# Side-chain replacements in a minibinder against Dermacoccus Tat

The target is transcriptional initiation protein Tat from Dermacoccus, possibly a single domain of it: MSRRSFLGNTSKVAVGTALATSALGAVSVGAASSASASVTSASARRVVSSASSRRGAPYVYGAAGPWRFDCSGLTSWSYRQVGRSIPRTANQQYRASYRVSRASARPGDLAFLTSGGYAYHAAVYAGNGMVWHAPRPGSRVQLARAGSSYRFGRV

The starting design is a 69-residue minibinder: MKKFKNLEEGMNAVQLTAAKLIKRGVKTLKELKKEARKEFSDLSDKEFEFLFNIFVKFEKEYLKKKIKF

The two are predicted to dock like this:
Amino acid sequence: MSRRSFLGNTSKVAVGTALATSALGAVSVGAASSASASVTSASARRVVSSASSRRGAPYVYGAAGPWRFDCSGLTSWSYRQVGRSIPRTANQQYRASYRVSRASARPGDLAFLTSGGYAYHAAVYAGNGMVWHAPRPGSRVQLARAGSSYRFGRV
Amino acid sequence: MKKFKNLEEGMNAVQLTAAKLIKRGVKTLKELKKEARKEFSDLSDKEFEFLFNIFVKFEKEYLKKKIKF
């Protein structure tokens, strides 16, 4: 005599109790719908505002905030502010992100410059063709045009 | 054995070297490349060319304000 559904036990919330129309048919749509792959639009806006809040912070190689940044340090710090951990280097971020066309890119997406399939620069896409980035020693976190060579990624 | 652990590190090193050379009076991209080559003697010619070309592509608008192409 087996009992069934350990899964049933833990998912008694399946309908927030409300969704279970008894109907039916109910059954086989099992919990395949419980995963989420990307940040909400509210979180995406916070990624952008976190990056912009660092305007003027000095570029320092190896730094990831809160007051000094390299290019991928700014992106990783900004995502940490919304509770998302992304890899530390630009190329690791590039490889871990889903590709998004320029036309589909949204504020909060990551923007990369690549050569031979390797990302050497990372930025936070601000929308409207602009990025927040820390571009080089002697510079500071700044808003800049997203030139045509940028590739976009979503996490 | 590579001088740099990754392309970001190499980019940072070239950016610093170029800023120094421009401050010392380098006026053209050809001269910048020639002087920068000396600072990366541990790289092969092919490795230096690859890194320097990426650097110029990334910094093109910045460099045009500082030196003659």

At the site, binder helix 1 meets target Tyr61, Cys71, Ser72, Ala90, Tyr120 and the loop from Pro135 to Pro137. Binder helix 3 reaches that same loop and covers the target's strand residues Leu113, Ser115, Tyr120 and His121.

All structures and binding effects here are computed, not measured. Each step modifies the current lead, the best design so far, and is compared with it.

## Glu8Phe

If Glu8Phe is tested, it should come out behind the starting design. Binder Glu8, in helix 1, hydrogen-bonds to target Ser72 and the Ala90 backbone, despite lying near the like charge of Asp70. Phenylalanine removes that charge but cannot make these bonds, which may explain why the variant has no reliable pose.

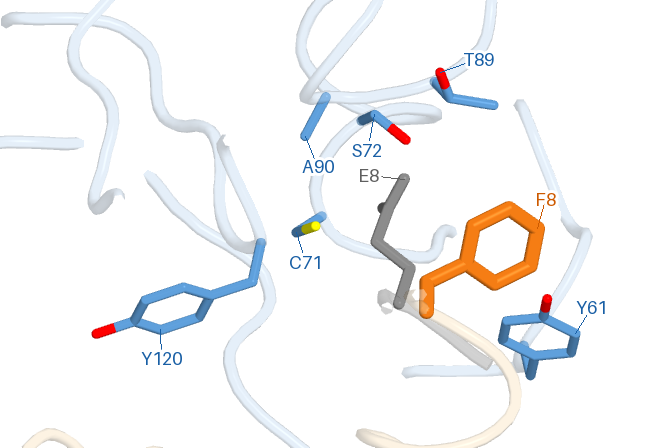
Glu8Phe is overlaid on the earlier pose, with the old side chain gray, the new one orange, and target residues including Ser72 and Ala90 blue. Only one of the repeated predictions is pictured each time, with dashes for its possible hydrogen bonds; some don't hold up in repeat predictions, and the text doesn't count them.

## Tyr62Trp

The Tyr62Trp variant is predicted to bind far more tightly and becomes the current lead. Both rings at this helix 3 position rest against target Arg136, but the larger indole plausibly offers arginine a broader surface. Binder Glu8 also loses its close approach to target Asp70.

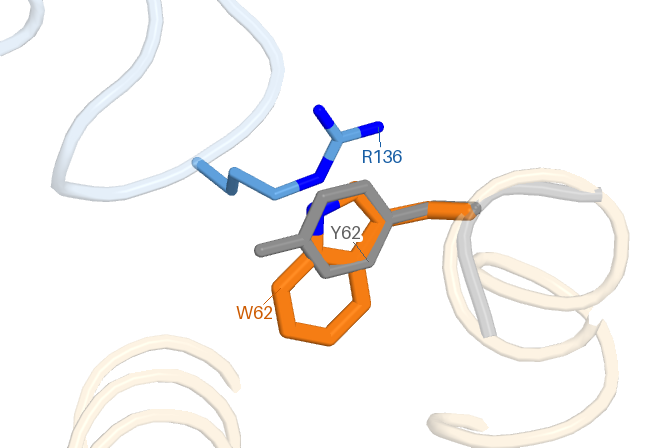
Tyr62Trp appears beside target Arg136, with the old binder overlaid on the new pose.

## Phe4Ser

Phe4Ser strongly disfavors predicted binding. This binder loop residue has no steady target contact, yet the serine variant cannot be placed confidently. Interface contacts do not explain the loss; perhaps the ring supports the binder's own fold.

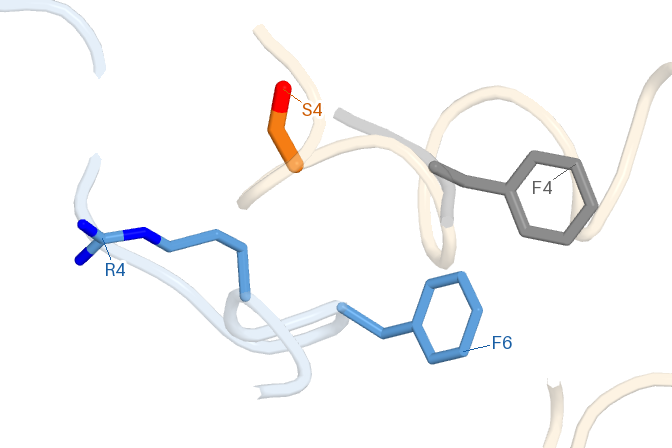
Phe4Ser is overlaid on the earlier pose, with target Arg4 and Phe6.

## Leu7Tyr

What Leu7Tyr does is sharply reduce predicted binding. Leucine in binder helix 1 nestles against target Tyr118 and Tyr120, whereas tyrosine leaves the docking uncertain. A bulky ring with a polar tip may fit poorly against this aromatic pair.

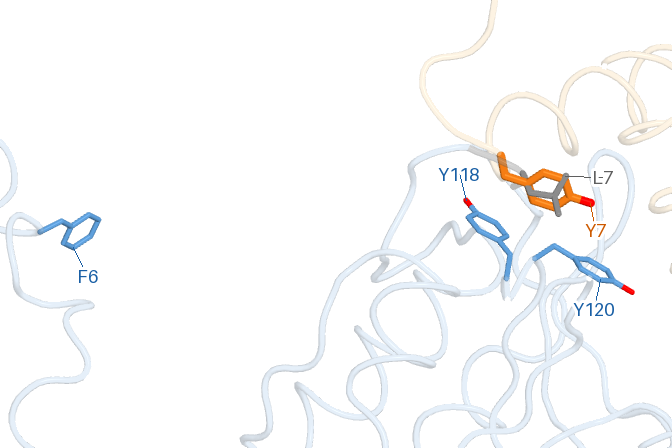
Leu7Tyr is shown with target Phe6, Tyr118 and Tyr120.

## Gln15His and Phe50Tyr

Together, Gln15His and Phe50Tyr are expected to fall behind the current lead. In helix 1, histidine keeps glutamine's contacts with target Arg136 and Pro137 but loses its hydrogen bond to the Pro135 backbone. In helix 3, tyrosine turns a glancing contact with target Ser115 into a hydrogen bond. Binder Glu8 again approaches target Asp70. The lost bond may outweigh the new one, but neither replacement is isolated.

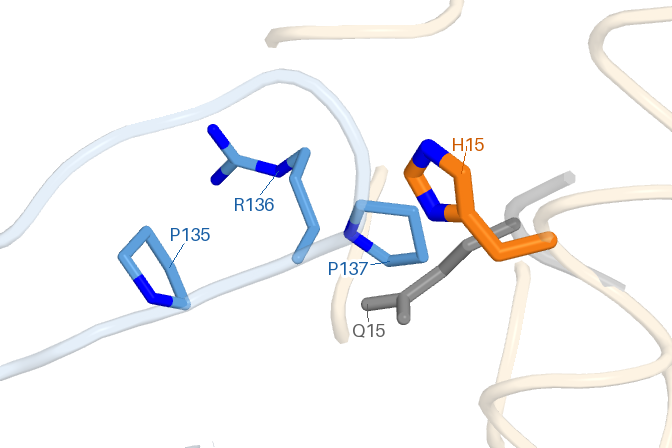
Gln15His is shown with target Pro135, Arg136 and Pro137.

## Leu43Lys

The Leu43Lys variant is predicted to bind far less tightly. Leu43 lies in a binder loop without lasting target contact, and lysine yields no dependable pose. The contacts offer no explanation, though a charge could disrupt hydrophobic packing within the binder.

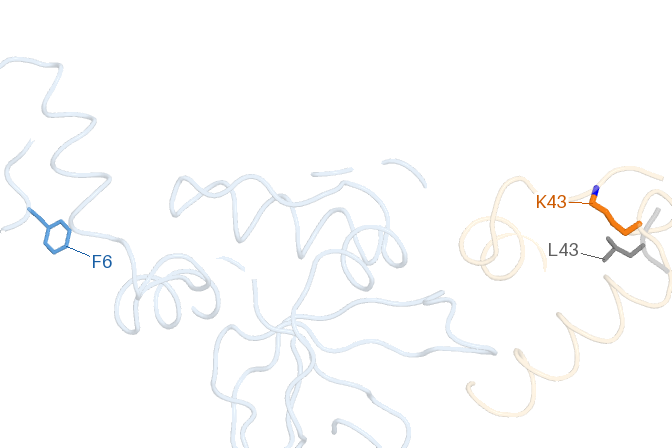
Leu43Lys is drawn with target Phe6.

## Asn12Trp

Asn12Trp, in binder helix 1, heavily disfavors modelled binding. Asparagine lies against target Tyr61, while the tryptophan variant finds no convincing placement. The indole may simply be too large here.

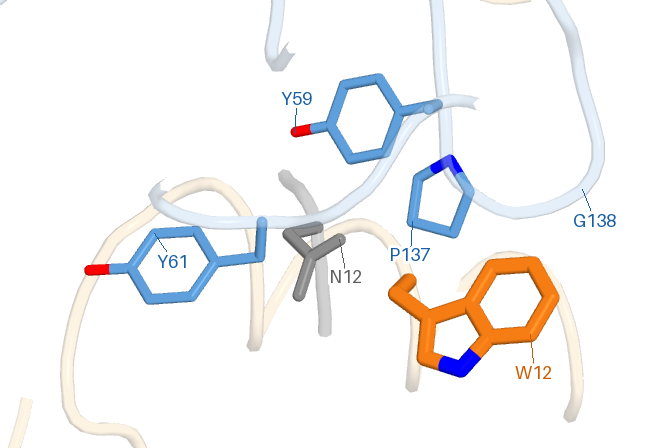
Asn12Trp appears with target Tyr59, Tyr61 and Pro137.

## Glu47Gln

Glu47Gln greatly reduces computed binding. The replacement removes a negative charge from binder helix 3, but neither side chain consistently touches the target, so the contacts leave this result unexplained.

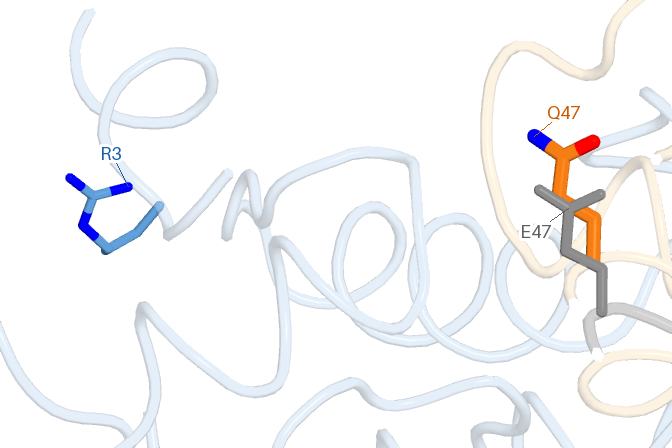
Glu47Gln is drawn with target Arg3.

## Phe58Val

If tested, Phe58Val should finish far behind the current lead. From binder helix 3, phenylalanine fits against target Leu113, Tyr120, His121 and Pro135. Valine is probably too short to fill this largely nonpolar pocket, and no clear binding mode emerges.

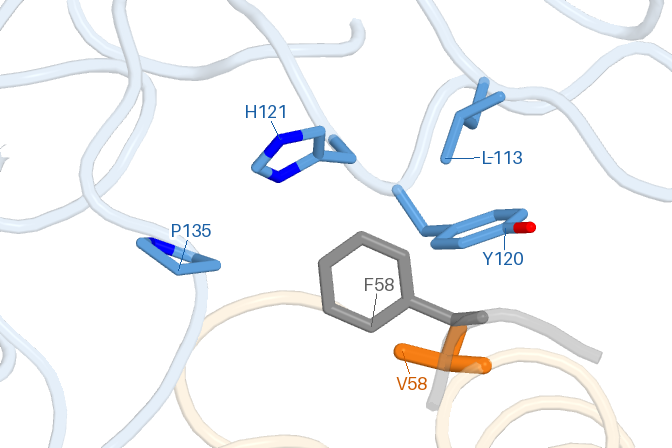
Phe58Val is shown among target Leu113, Tyr120, His121 and Pro135.

## Lys3Glu

The Lys3Glu variant is expected to bind much more weakly. Binder Lys3 occupies a loop and makes no persistent target contact, yet reversing its charge leaves the pose unresolved. No lost contact accounts for this.

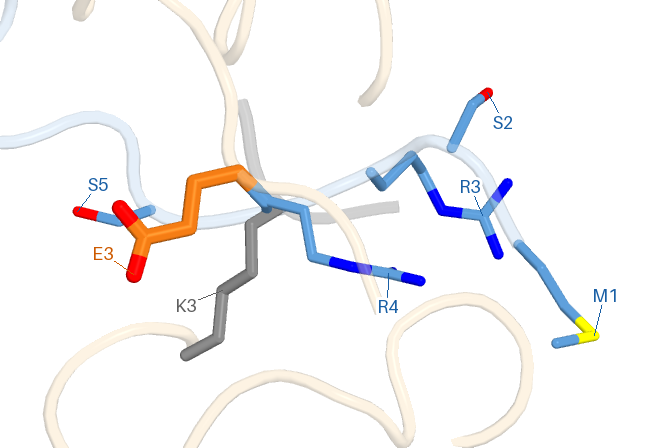
Lys3Glu appears with target residues Met1 through Ser5.

## Glu8Lys

Glu8Lys weighs heavily against predicted binding. In the current lead, glutamate hydrogen-bonds to target Ser72 and the Ala90 backbone and touches Tyr120; lysine gives no trustworthy pose. Neither lysine's side chain nor phenylalanine's can accept those bonds, suggesting that an acceptor matters more than relieving repulsion from target Asp70.

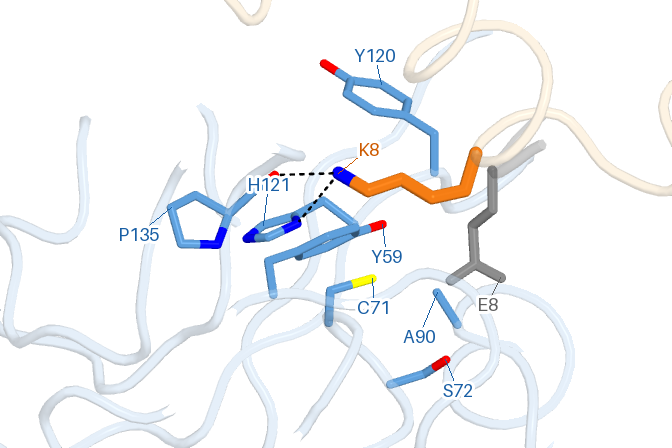
Glu8Lys is shown with target residues including Ser72, Ala90 and Tyr120.

## Asn12His and Gln15Trp

What Asn12His and Gln15Trp do together is greatly reduce predicted binding. Histidine retains the contact with target Tyr61. Tryptophan touches target Pro137 but gives up Arg136 and the Pro135 backbone bond. The binder shifts, and its Leu16 leaves target Pro137. Bulk at position 15 is a plausible cause, although the pairing prevents a firm assignment.

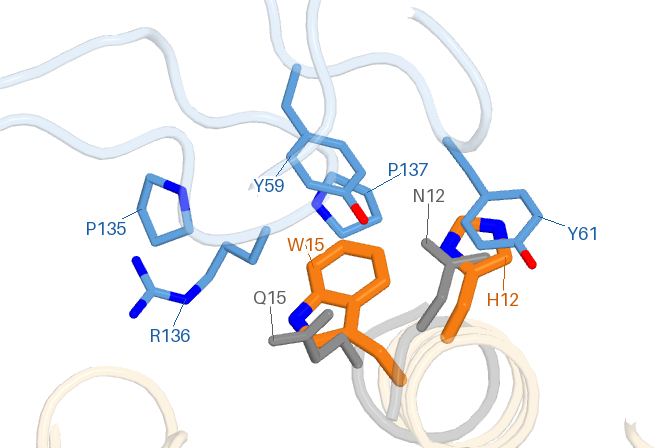
Asn12His and Gln15Trp appear with target Tyr59, Tyr61 and Pro135 through Pro137.

## Asn12His and Lys57Pro

Asn12His with Lys57Pro is expected to trail the current lead by a wide margin. Histidine keeps target Tyr61, adds Pro137 and hydrogen-bonds to Tyr59, while proline loses lysine's faint contact with target Ser149. Binder Phe58 leaves target Pro135, and binder Glu8 trades target Tyr120 for Cys71, nearing Asp70. Proline lacks a backbone NH and may distort helix 3, masking any benefit from histidine.

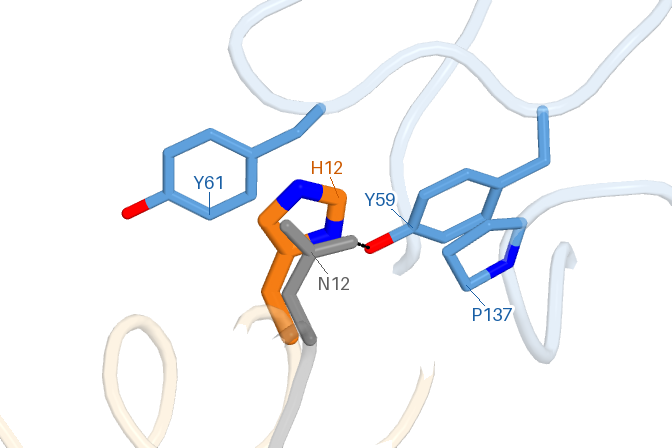
Asn12His is shown with target Tyr59, Tyr61 and Pro137.

## Glu59Asp

The Glu59Asp variant is predicted to bind more tightly, and the replacement joins Trp62 in the current lead. Both acids at this helix 3 position lie against target Arg136 and form a salt bridge with it. The unchanged contacts do not explain the gain, though a shorter side chain may sacrifice less freedom on pairing.

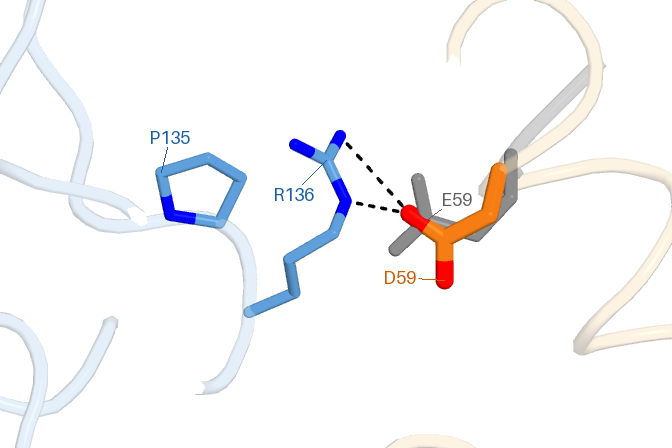
Glu59Asp appears with target Pro135 and Arg136.

## Asn6Asp

Asn6Asp, in the binder loop before helix 1, strongly disfavors computed binding. Asparagine grazes target Tyr61, Thr89 and Tyr118; aspartate brushes only Tyr61, and the pose moves. The added charge may alter how the binder seats itself.

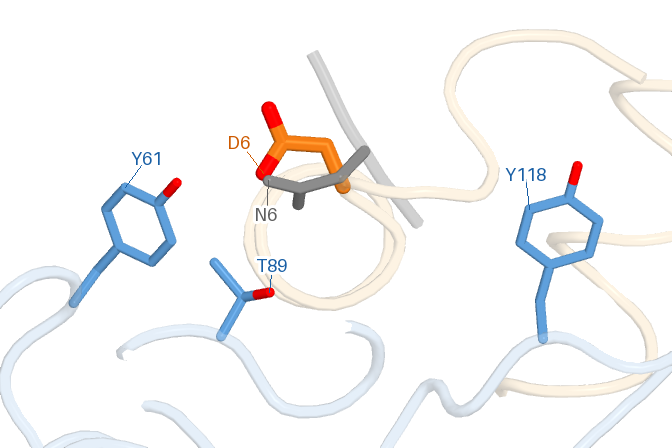
Asn6Asp is drawn with target Tyr61, Thr89 and Tyr118.

## Asn6Asp and Asn12His

Together, Asn6Asp and Asn12His boost predicted binding, and both enter the current lead. Binder Asp6 now rests on target Tyr118. Where Asn12 meets only target Tyr61, histidine also contacts Tyr59 and Pro137 and hydrogen-bonds to Tyr59.

This variant differs from the previous one only by His12, so histidine turns a large predicted loss into a gain when Asp6 is present. Its compact, polar ring plausibly anchors helix 1 where tryptophan is too bulky. His12 is never tried alone, so whether Asp6 helps remains open.

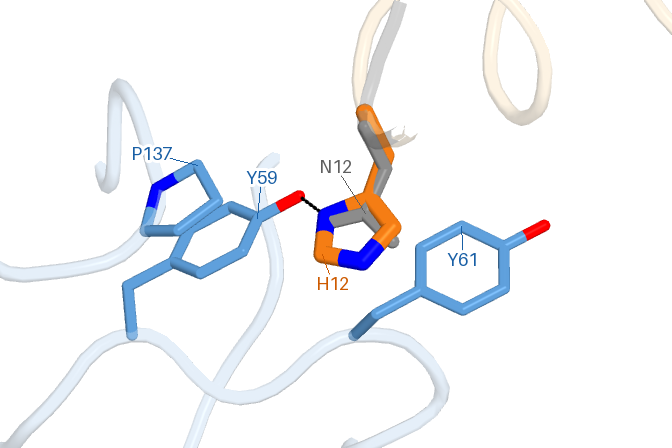
Asn12His appears among target Tyr59, Tyr61 and Pro137.

## Leu7Phe and Phe58Met

If Leu7Phe and Phe58Met are tested together, they should land far behind the current lead. Both original residues contact target Tyr120 and its neighbors, and the variant cannot be docked with confidence. A ring may crowd position 7, or methionine may fill the pocket at 58 poorly; this step cannot separate the two.

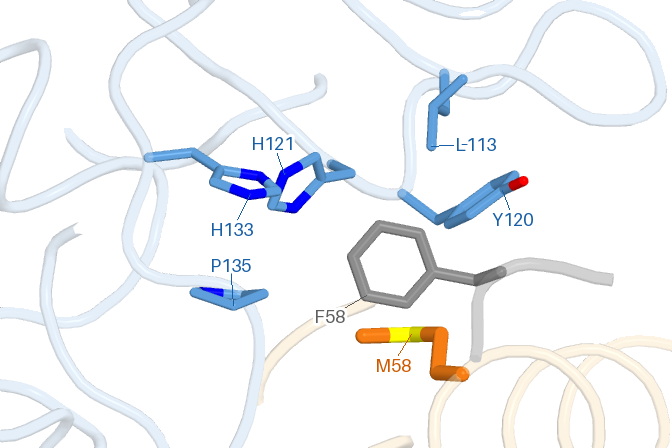
Phe58Met is shown with target Leu113, Tyr120, His121, His133 and Pro135.

## Leu7Met

The Leu7Met variant is predicted to bind less tightly. Methionine preserves leucine's contacts with target Tyr118 and Tyr120, so no missing partner explains the decline. Leucine's compact, branched shape may suit this spot better than a flexible chain or a ring.

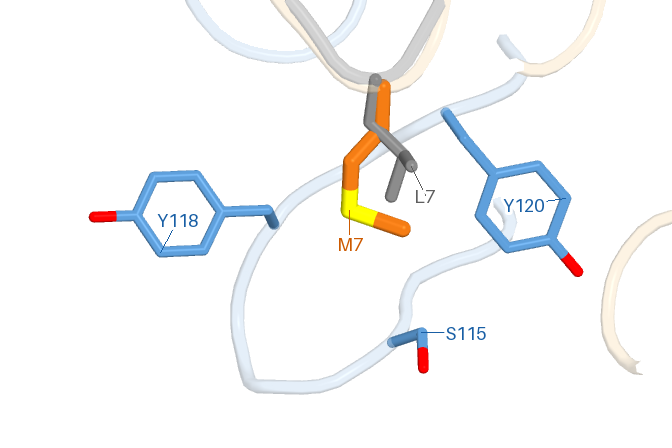
Leu7Met appears with target Ser115, Tyr118 and Tyr120.

## The final design and what the target wants

The best design carries Asn6Asp, Asn12His, Glu59Asp and Tyr62Trp. It is predicted to bind far better than the start, and its interface is modelled with confidence.

Its sequence is: MKKFKDLEEGMHAVQLTAAKLIKRGVKTLKELKKEARKEFSDLSDKEFEFLFNIFVKFDKEWLKKKIKF

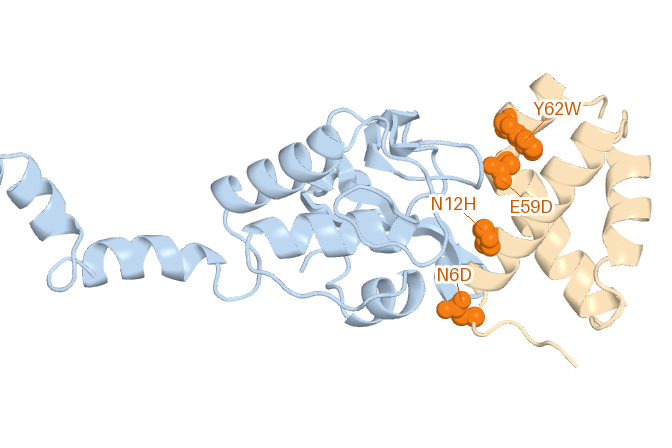
The final complex shows the target in pale blue and the binder in pale orange, with side chains that differ from the start as orange spheres.

In binder helix 1, the predictions favor leucine at 7 against target Tyr118 and Tyr120, and a hydrogen-bond acceptor such as glutamate at 8 for target Ser72 and Ala90. They favor histidine at 12, in the company of Asp6, against target Tyr59, Tyr61 and Pro137. Glutamine at 15 appears worth keeping for its bond to the target's Pro135 backbone, though that evidence comes from paired replacements.

In helix 3, they favor phenylalanine at 58 for the pocket around target Tyr120, with a short acid at 59 and a broad aromatic ring at 62 both engaging target Arg136.

The predictions argue against rings at binder position 7, tryptophan at 12, a small side chain at 58, Asp6 without His12, and probably proline within helix 3. They also favor retaining binder Lys3, Phe4, Leu43 and Glu47, where the replacements tried are costly even though these residues make no steady contact with the target.